# Interface edits in a minibinder against a DUF86 protein

The target was a bacterial DUF86 domain-containing protein.

Target sequence: MDNVKNDAYYIKRLKQDLEFVVTHMKNVDIEELNANEVLLDSMLFRMIQISENAKKLSDEYKLHRGNVPWNAIYGLRNRIVHDYGNVDLNVVFETLKPDIPELLEII

Starting binder sequence: SEEKREEIIKKMEELREEYPDDEDISELVDVLKEMDKEGDSYESWDKVFEIVERADNPDLLPRLVIGFTIAMSD

Here is the predicted structure of the unmutated complex.
Amino acid sequence: MDNVKNDAYYIKRLKQDLEFVVTHMKNVDIEELNANEVLLDSMLFRMIQISENAKKLSDEYKLHRGNVPWNAIYGLRNRIVHDYGNVDLNVVFETLKPDIPELLEII
Amino acid sequence: SEEKREEIIKKMEELREEYPDDEDISELVDVLKEMDKEGDSYESWDKVFEIVERADNPDLLPRLVIGFTIAMSD
Repeated sequence: MDNVKNDAYYIKRLKQDLEFVVTHMKNVDIEELNANEVLLDSMLFRMIQISENAKKLSDEYKLHRGNVPWNAIYGLRNRIVHDYGNVDLNVVFETLKPDIPELLEII
Repeated sequence: SEEKREEIIKKMEELREEYPDDEDISELVDVLKEMDKEGDSYESWDKVFEIVERADNPDLLPRLVIGFTIAMSD
């Protein structure tokens, strides 16, 4: 098995997770997201995974991709948490529905 | 917050007890408890994601990780 985890590995994972979000949020509005606990949990988990995997990309890679808003990507998991550790569904929906497709286009 | 941290630790113990033969739950609980005690790292997050991916459990394991992440944010 290949145990080497490098920039190529993490960028592939990032793209896979971004694509997963885009696919599963297709035709989903905020009421549907709120009502589907499994979908919501899956999307929140992908936001955490995207955030943490982006931090693992080398500084060299990120320098060559200076047009990507890396700091905004690192902060995706923070969008899950609102005051006193509560989930803010509106912020999460705006992250998942418009913001993540934009990230996928430029990453 | 301290309250959210205590809740998630309690939940981890309850899940391990409820599913004593589930090695993925047990391993995830061990990794998350170590992260709480020692702090997170790139290696610890990689381990978390590997466990959740291999376990193919769309309900329990992702929810546990989300709760942990929320608890550690405050």

All structures and binding effects reported here were computed, not measured.

## 1. R63Q

In the starting design, the first baseline, Arg63 on binder helix 4 formed salt bridges with target Glu37 and Asp41. R63Q was predicted to be tolerated, and the baseline stood. Glutamine hydrogen-bonded to Asp41, which may have offset the lost charge pairing.

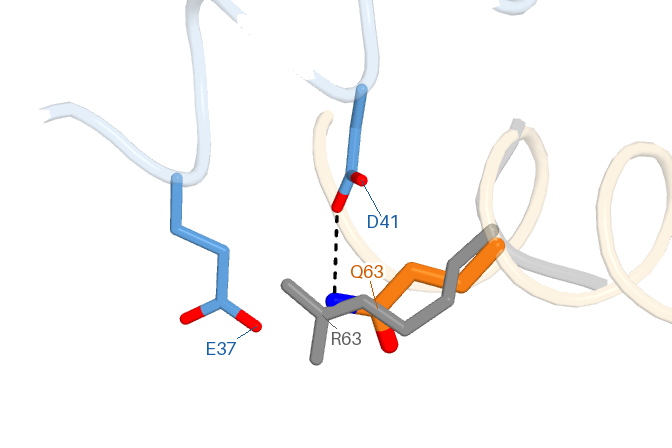
R63Q beside target Glu37 and Asp41, with the old side chain gray, the new one orange and target residues blue. Each close-up shows one of several predicted models, with close polar atoms joined by dashes; the text counts only contacts that most of the models share.

## 2. R63K

R63K placed lysine opposite the same acidic target pair. The predicted effect was neutral, and arginine was retained. Lysine made both salt bridges, suggesting that either basic side chain suited this site.

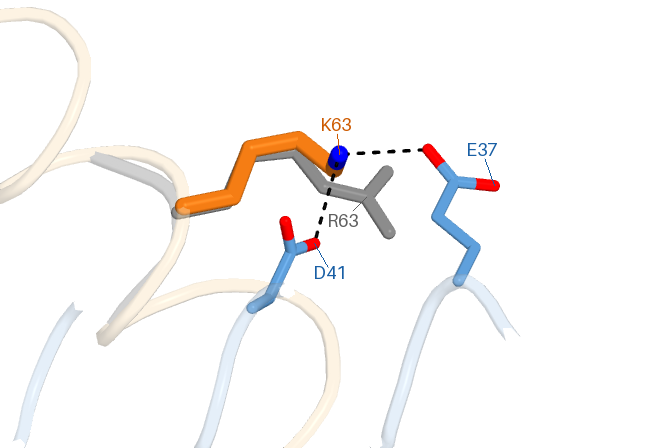
R63K beside target Glu37 and Asp41.

## 3. S73V

Binder Ser73, late in helix 4, rested against target Val81. S73V was predicted to be damaging and was dropped. Valine touched the same residue, so the contacts did not explain the decline.

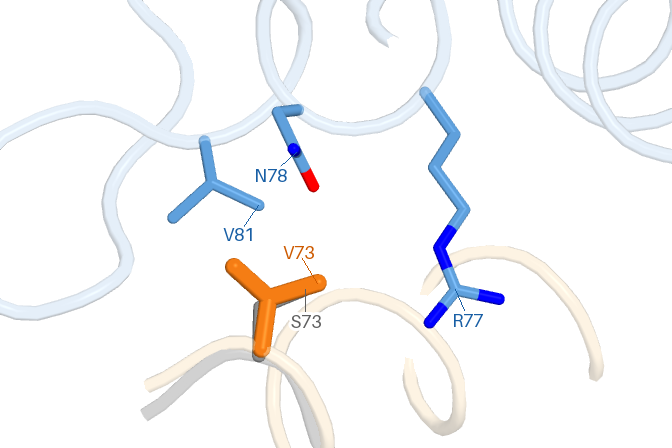
S73V with target Arg77, Asn78 and Val81.

## 4. I66A

I66A shortened a helix 4 side chain that lay against target Asp41, Leu44 and Phe45. The predicted effect was strongly negative, and isoleucine stayed. Alanine only grazed target Asp41, Leu44 and Ile48, although binder Ile70 gained a contact with target Val87. A methyl group was probably too small to cover this largely hydrophobic surface.

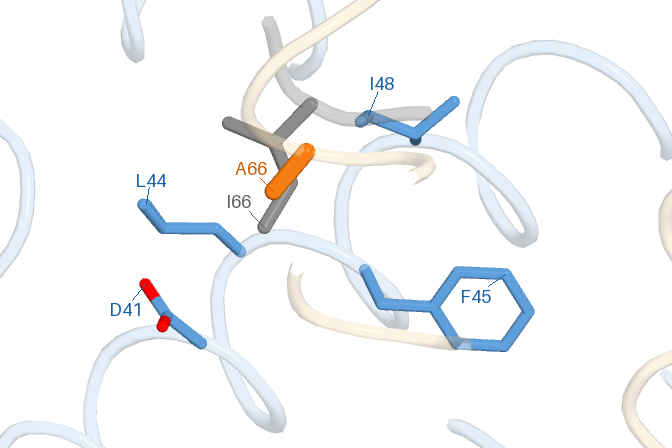
I66A with target Asp41, Leu44, Phe45 and Ile48.

## 5. V52F/D59F

Binder Val52 on helix 3 contacted target Phe45, while Asp59 on helix 4 brushed target Val38 and Asp41. Changing both to phenylalanine had a negative predicted effect, leaving the baseline in place. Phe52 still met Phe45, and Phe59 settled against Val38. Either ring may have been too bulky, but the contacts gave no clear cause.

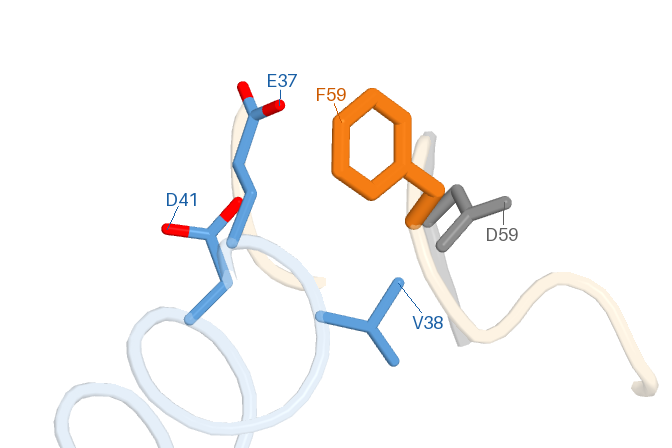
D59F near target Glu37, Val38 and Asp41.

## 6. E50D/P62Q

Binder Glu50 on helix 3 formed a salt bridge with target Lys5, and Pro62 on helix 4 touched target Phe45. E50D/P62Q was predicted to be advantageous and became the baseline. Both new residues kept those partners, while binder Asp46 lost its bridge to Lys5. These contacts did not account for the gain, and neither edit could be credited alone.

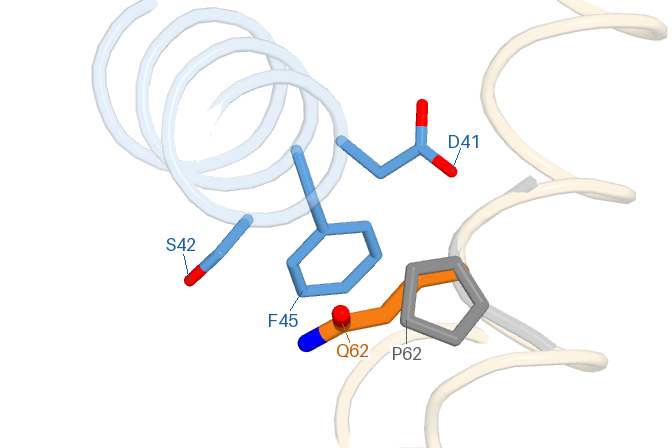
P62Q with target Asp41, Ser42 and Phe45.

## 7. D40N

Asp40, in a binder loop, sat near the like charge of target Glu52. D40N was predicted to be tolerated but was not adopted. Asparagine made no persistent target contact, so removing the repulsion was apparently of little value by itself.

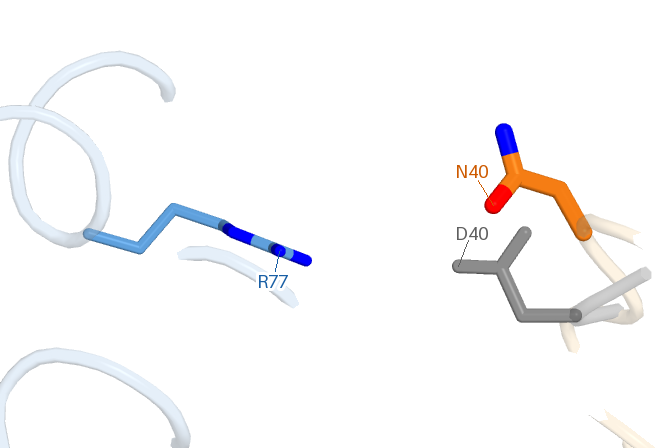
D40N near target Arg77.

## 8. D40L/D59S

D40L/D59S removed two binder carboxylates, one near target Glu52 and one skimming target Val38. The predicted effect was neutral, and the baseline held. Leu40 lightly touched target Arg77, and Ser59 remained marginal. Binder Asp46 regained its bridge to target Lys5 while binder Ile66 lost contact with target Phe45, changes that may have cancelled out.

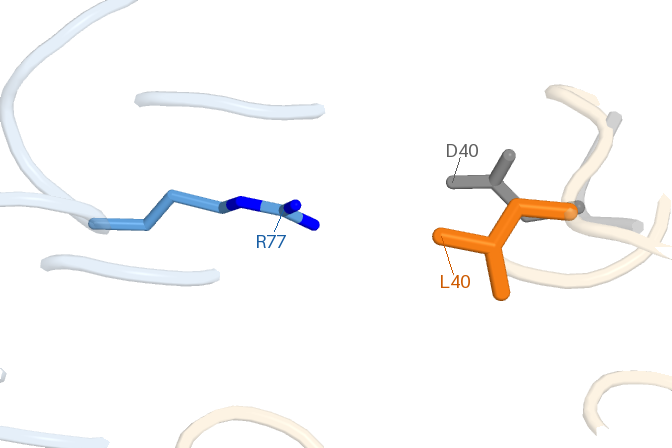
D40L near target Arg77.

## 9. W45K/D59T

Trp45 on binder helix 3 lay across target Ile48 and Glu52, whereas binder Asp59 scarcely reached target Val38. W45K/D59T was predicted to be severely damaging and was discarded. Lys45 formed a salt bridge with Glu52 and Thr59 stayed peripheral, but the binder shifted. Its Phe49 lost target Ile48 and Asn53, while its Ile66 and Ser73 picked up target Ile48 and Arg77, respectively. Loss of the broad indole ring was the likelier cause, although it was not tested alone.

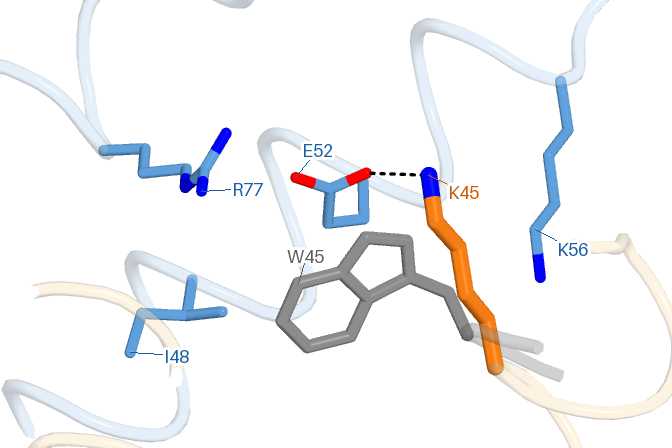
W45K with target Ile48, Glu52, Lys56 and Arg77.

## 10. D40E

D40E lengthened the binder's acidic loop residue near target Glu52 by one methylene. The predicted effect was positive, making this design the baseline. Glu40 remained near Glu52 but formed a salt bridge with target Arg77. Elsewhere, binder Tyr42 gained a hydrogen bond to the backbone of target Lys55, and binder Ile66 lost contact with target Phe45. Reach and charge together probably mattered, since aspartate, asparagine and leucine made no such bridge.

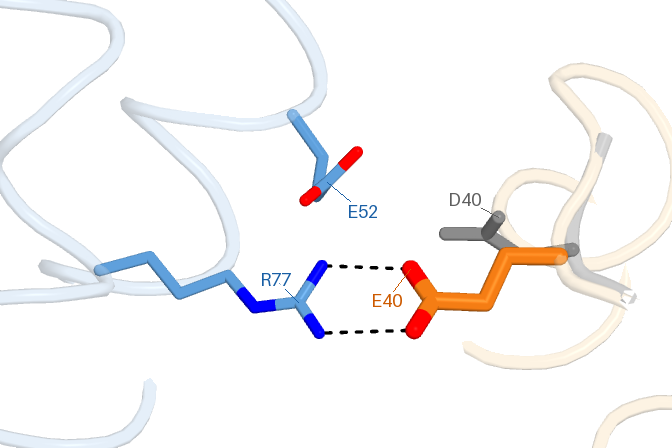
D40E with target Glu52 and Arg77.

## 11. Y42D/Q62P

Tyr42 on binder helix 3 packed against and hydrogen-bonded with target Lys55 and Lys56, and binder Gln62 touched target Phe45. Y42D/Q62P had a negative predicted effect and was not kept. Asp42 held Lys56 but lost Lys55, while the restored proline still met Phe45. A short acid may have replaced the ring poorly, though the reversion could also have contributed.

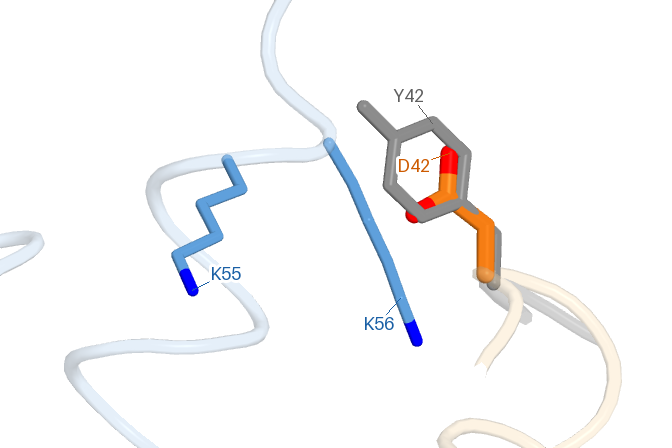
Y42D beside target Lys55 and Lys56.

## 12. D46Q/F49L

On binder helix 3, Asp46 hydrogen-bonded to target Tyr10 and paired with Lys56, while Phe49 spanned target Phe45, Ile48, Gln49, Glu52 and Asn53. D46Q/F49L was predicted to be damaging, so both original residues stayed. Gln46 made only glancing contacts, Leu49 reached just Phe45 and Gln49, and binder Tyr42 lost its hydrogen bonds to the target. Lost charge pairing and reduced coverage were both plausible causes.

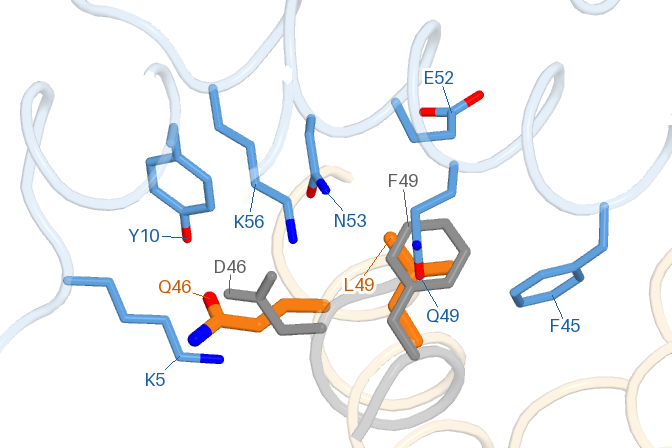
D46Q/F49L with target residues including Tyr10, Phe45, Gln49 and Lys56.

## 13. Y42H/R63L

Y42H/R63L replaced the binder tyrosine lying against target Lys55 and Lys56 and the arginine bridging target Glu37 and Asp41. The predicted effect was strongly negative, and the design was set aside. No reliable binding arrangement emerged, so new contacts could not be assigned. Weakening two separate anchors at once may have been responsible.

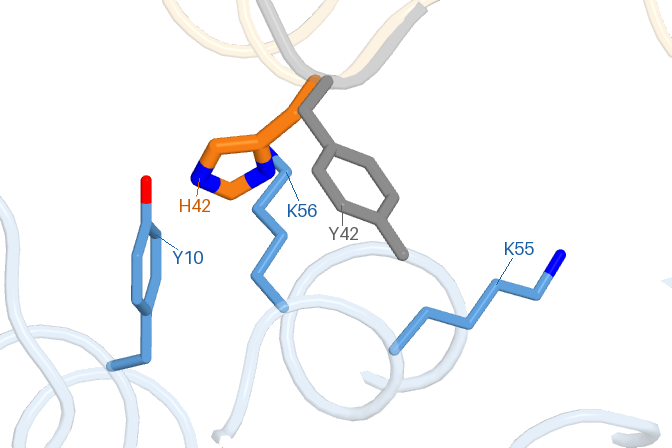
Y42H overlaid on the baseline pose, with target Tyr10, Lys55 and Lys56.

## 14. E53G/Q62L

Glu53 on binder helix 3 paired with target Arg13, and binder Gln62 rested on target Phe45. Predicted to be highly damaging, E53G/Q62L was not carried forward. Leu62 still touched Phe45, but Gly53 had no stable partner, and binder Tyr42 and Phe49 lost some contacts. Glycine removed a salt bridge and may have loosened the helix, although a cost from leucine could not be excluded.

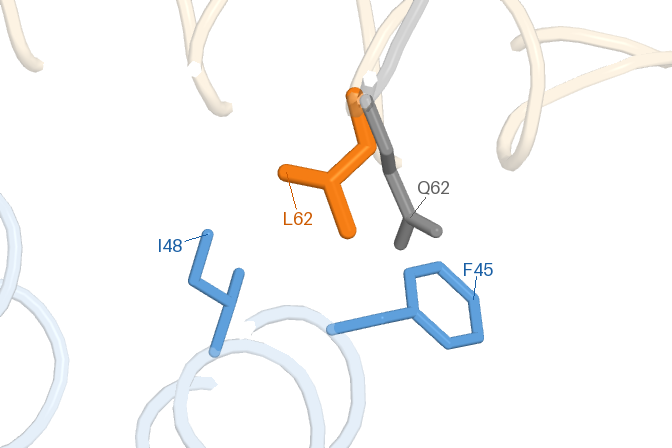
Q62L with target Phe45 and Ile48, the old binder overlaid on the new pose.

## 15. T69V/S73D

On binder helix 4, Thr69 contacted target Ile48 and Arg77, and Ser73 touched target Val81. T69V/S73D was predicted to be advantageous and replaced the baseline. Those contacts persisted, Asp73 added a salt bridge to Arg77, and binder Asp74 gained packing and a hydrogen bond with the backbone of target Gly85. Valine may have suited nonpolar Ile48 while aspartate complemented Arg77, but their contributions were not separated.

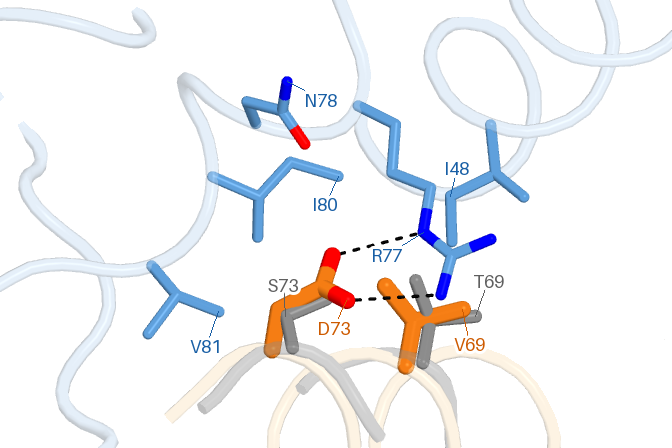
T69V/S73D with target residues including Ile48, Arg77 and Val81.

## 16. E23P/D74Q

Glu23 on binder helix 2 had no lasting target contact, whereas the terminal Asp74 lay against target Tyr84 and Gly85 and hydrogen-bonded to the latter's backbone. E23P/D74Q had a neutral predicted effect and was not adopted. Pro23 stayed off the interface, and Gln74 added a hydrogen bond to the Tyr84 backbone. This target loop apparently did not require a charged partner.

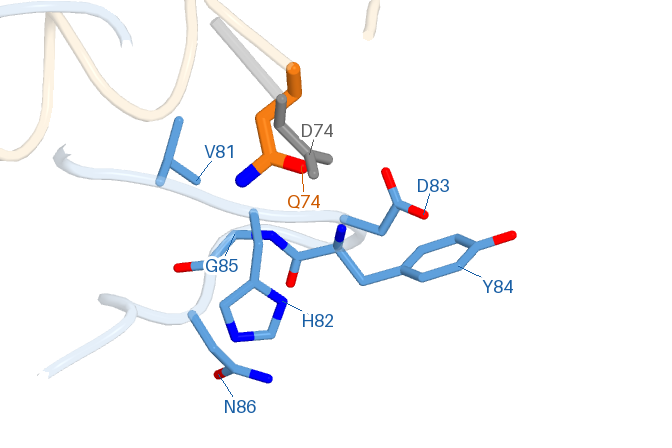
D74Q with target residues Val81 through Asn86.

## 17. E6K/P58V

Neither binder Glu6 on helix 1 nor Pro58 on helix 4 consistently touched the target. E6K/P58V was predicted to be tolerated, and the baseline was unchanged. Binder Lys4 gained a contact with target Gly85, but both edited residues remained outside the interface, which probably explained the lack of effect.

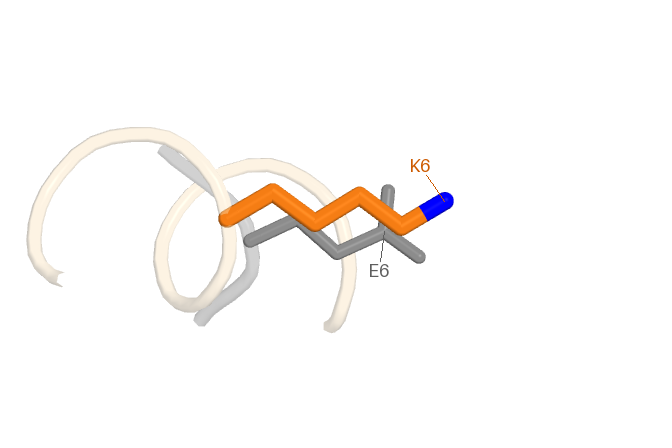
E6K, with no target residue close enough to be drawn.

## 18. K10A/Q62H

Lys10 on binder helix 1 lacked a regular target partner, and binder Gln62 contacted target Phe45. The predicted effect of K10A/Q62H was neutral, so neither edit was kept. Ala10 remained uninvolved, while His62 touched target Asp41 and Ser42 as well as Phe45. Broader contact here seemed to bring no benefit.

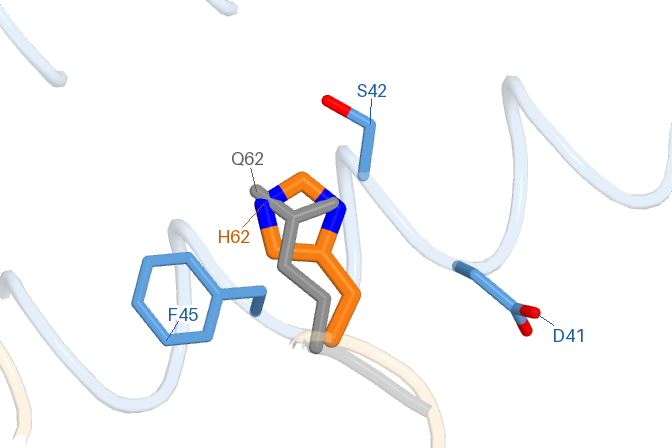
Q62H with target Asp41, Ser42 and Phe45.

## Final design and target preferences

Design 15 was the best overall. It carried D40E/E50D/P62Q/T69V/S73D, whose combined predicted effect relative to the start was strongly positive, and its interface was modelled with confidence.

Final binder sequence: SEEKREEIIKKMEELREEYPDDEDISELVDVLKEMDKEGESYESWDKVFDIVERADNPDLLQRLVIGFVIAMDD

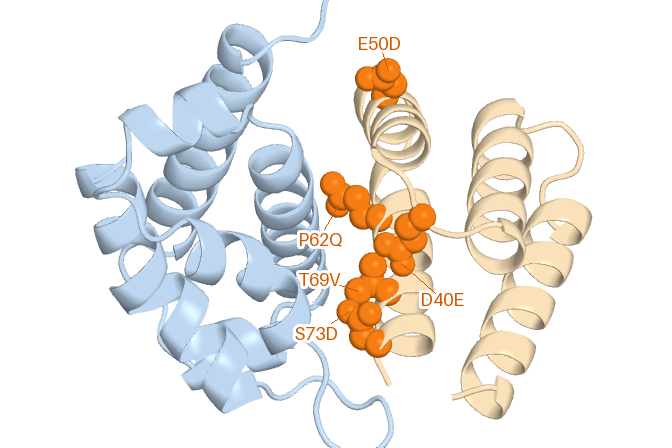
The final complex, with the target pale blue, the binder pale orange and side chains differing from the start as orange spheres.

The predictions favored a hydrophobic binder face over target Leu44, Phe45 and Ile48, built from aromatic Trp45 and Phe49, aliphatic Ile66, and valines at 52, 65 and 69. Of these, only Ile66 was tested alone. Binder Tyr42 extended the interface to target Lys55 and Lys56.

Around this core, the predictions favored complementary charges: binder Glu40 and Asp73 for target Arg77, and binder Asp46, Asp50 and Glu53 for target Lys56, Lys5 and Arg13, respectively. Binder position 63 accepted arginine, lysine or glutamine opposite the acidic patch, position 62 glutamine or histidine, and position 74 aspartate or glutamine.

The predictions disfavored alanine at binder position 66 and valine at 73. Paired edits also argued, less specifically, against replacing the aromatics at 42, 45 and 49, removing the acids at 46 and 53, placing leucine at 62 or 63, or adding large rings at 52 and 59.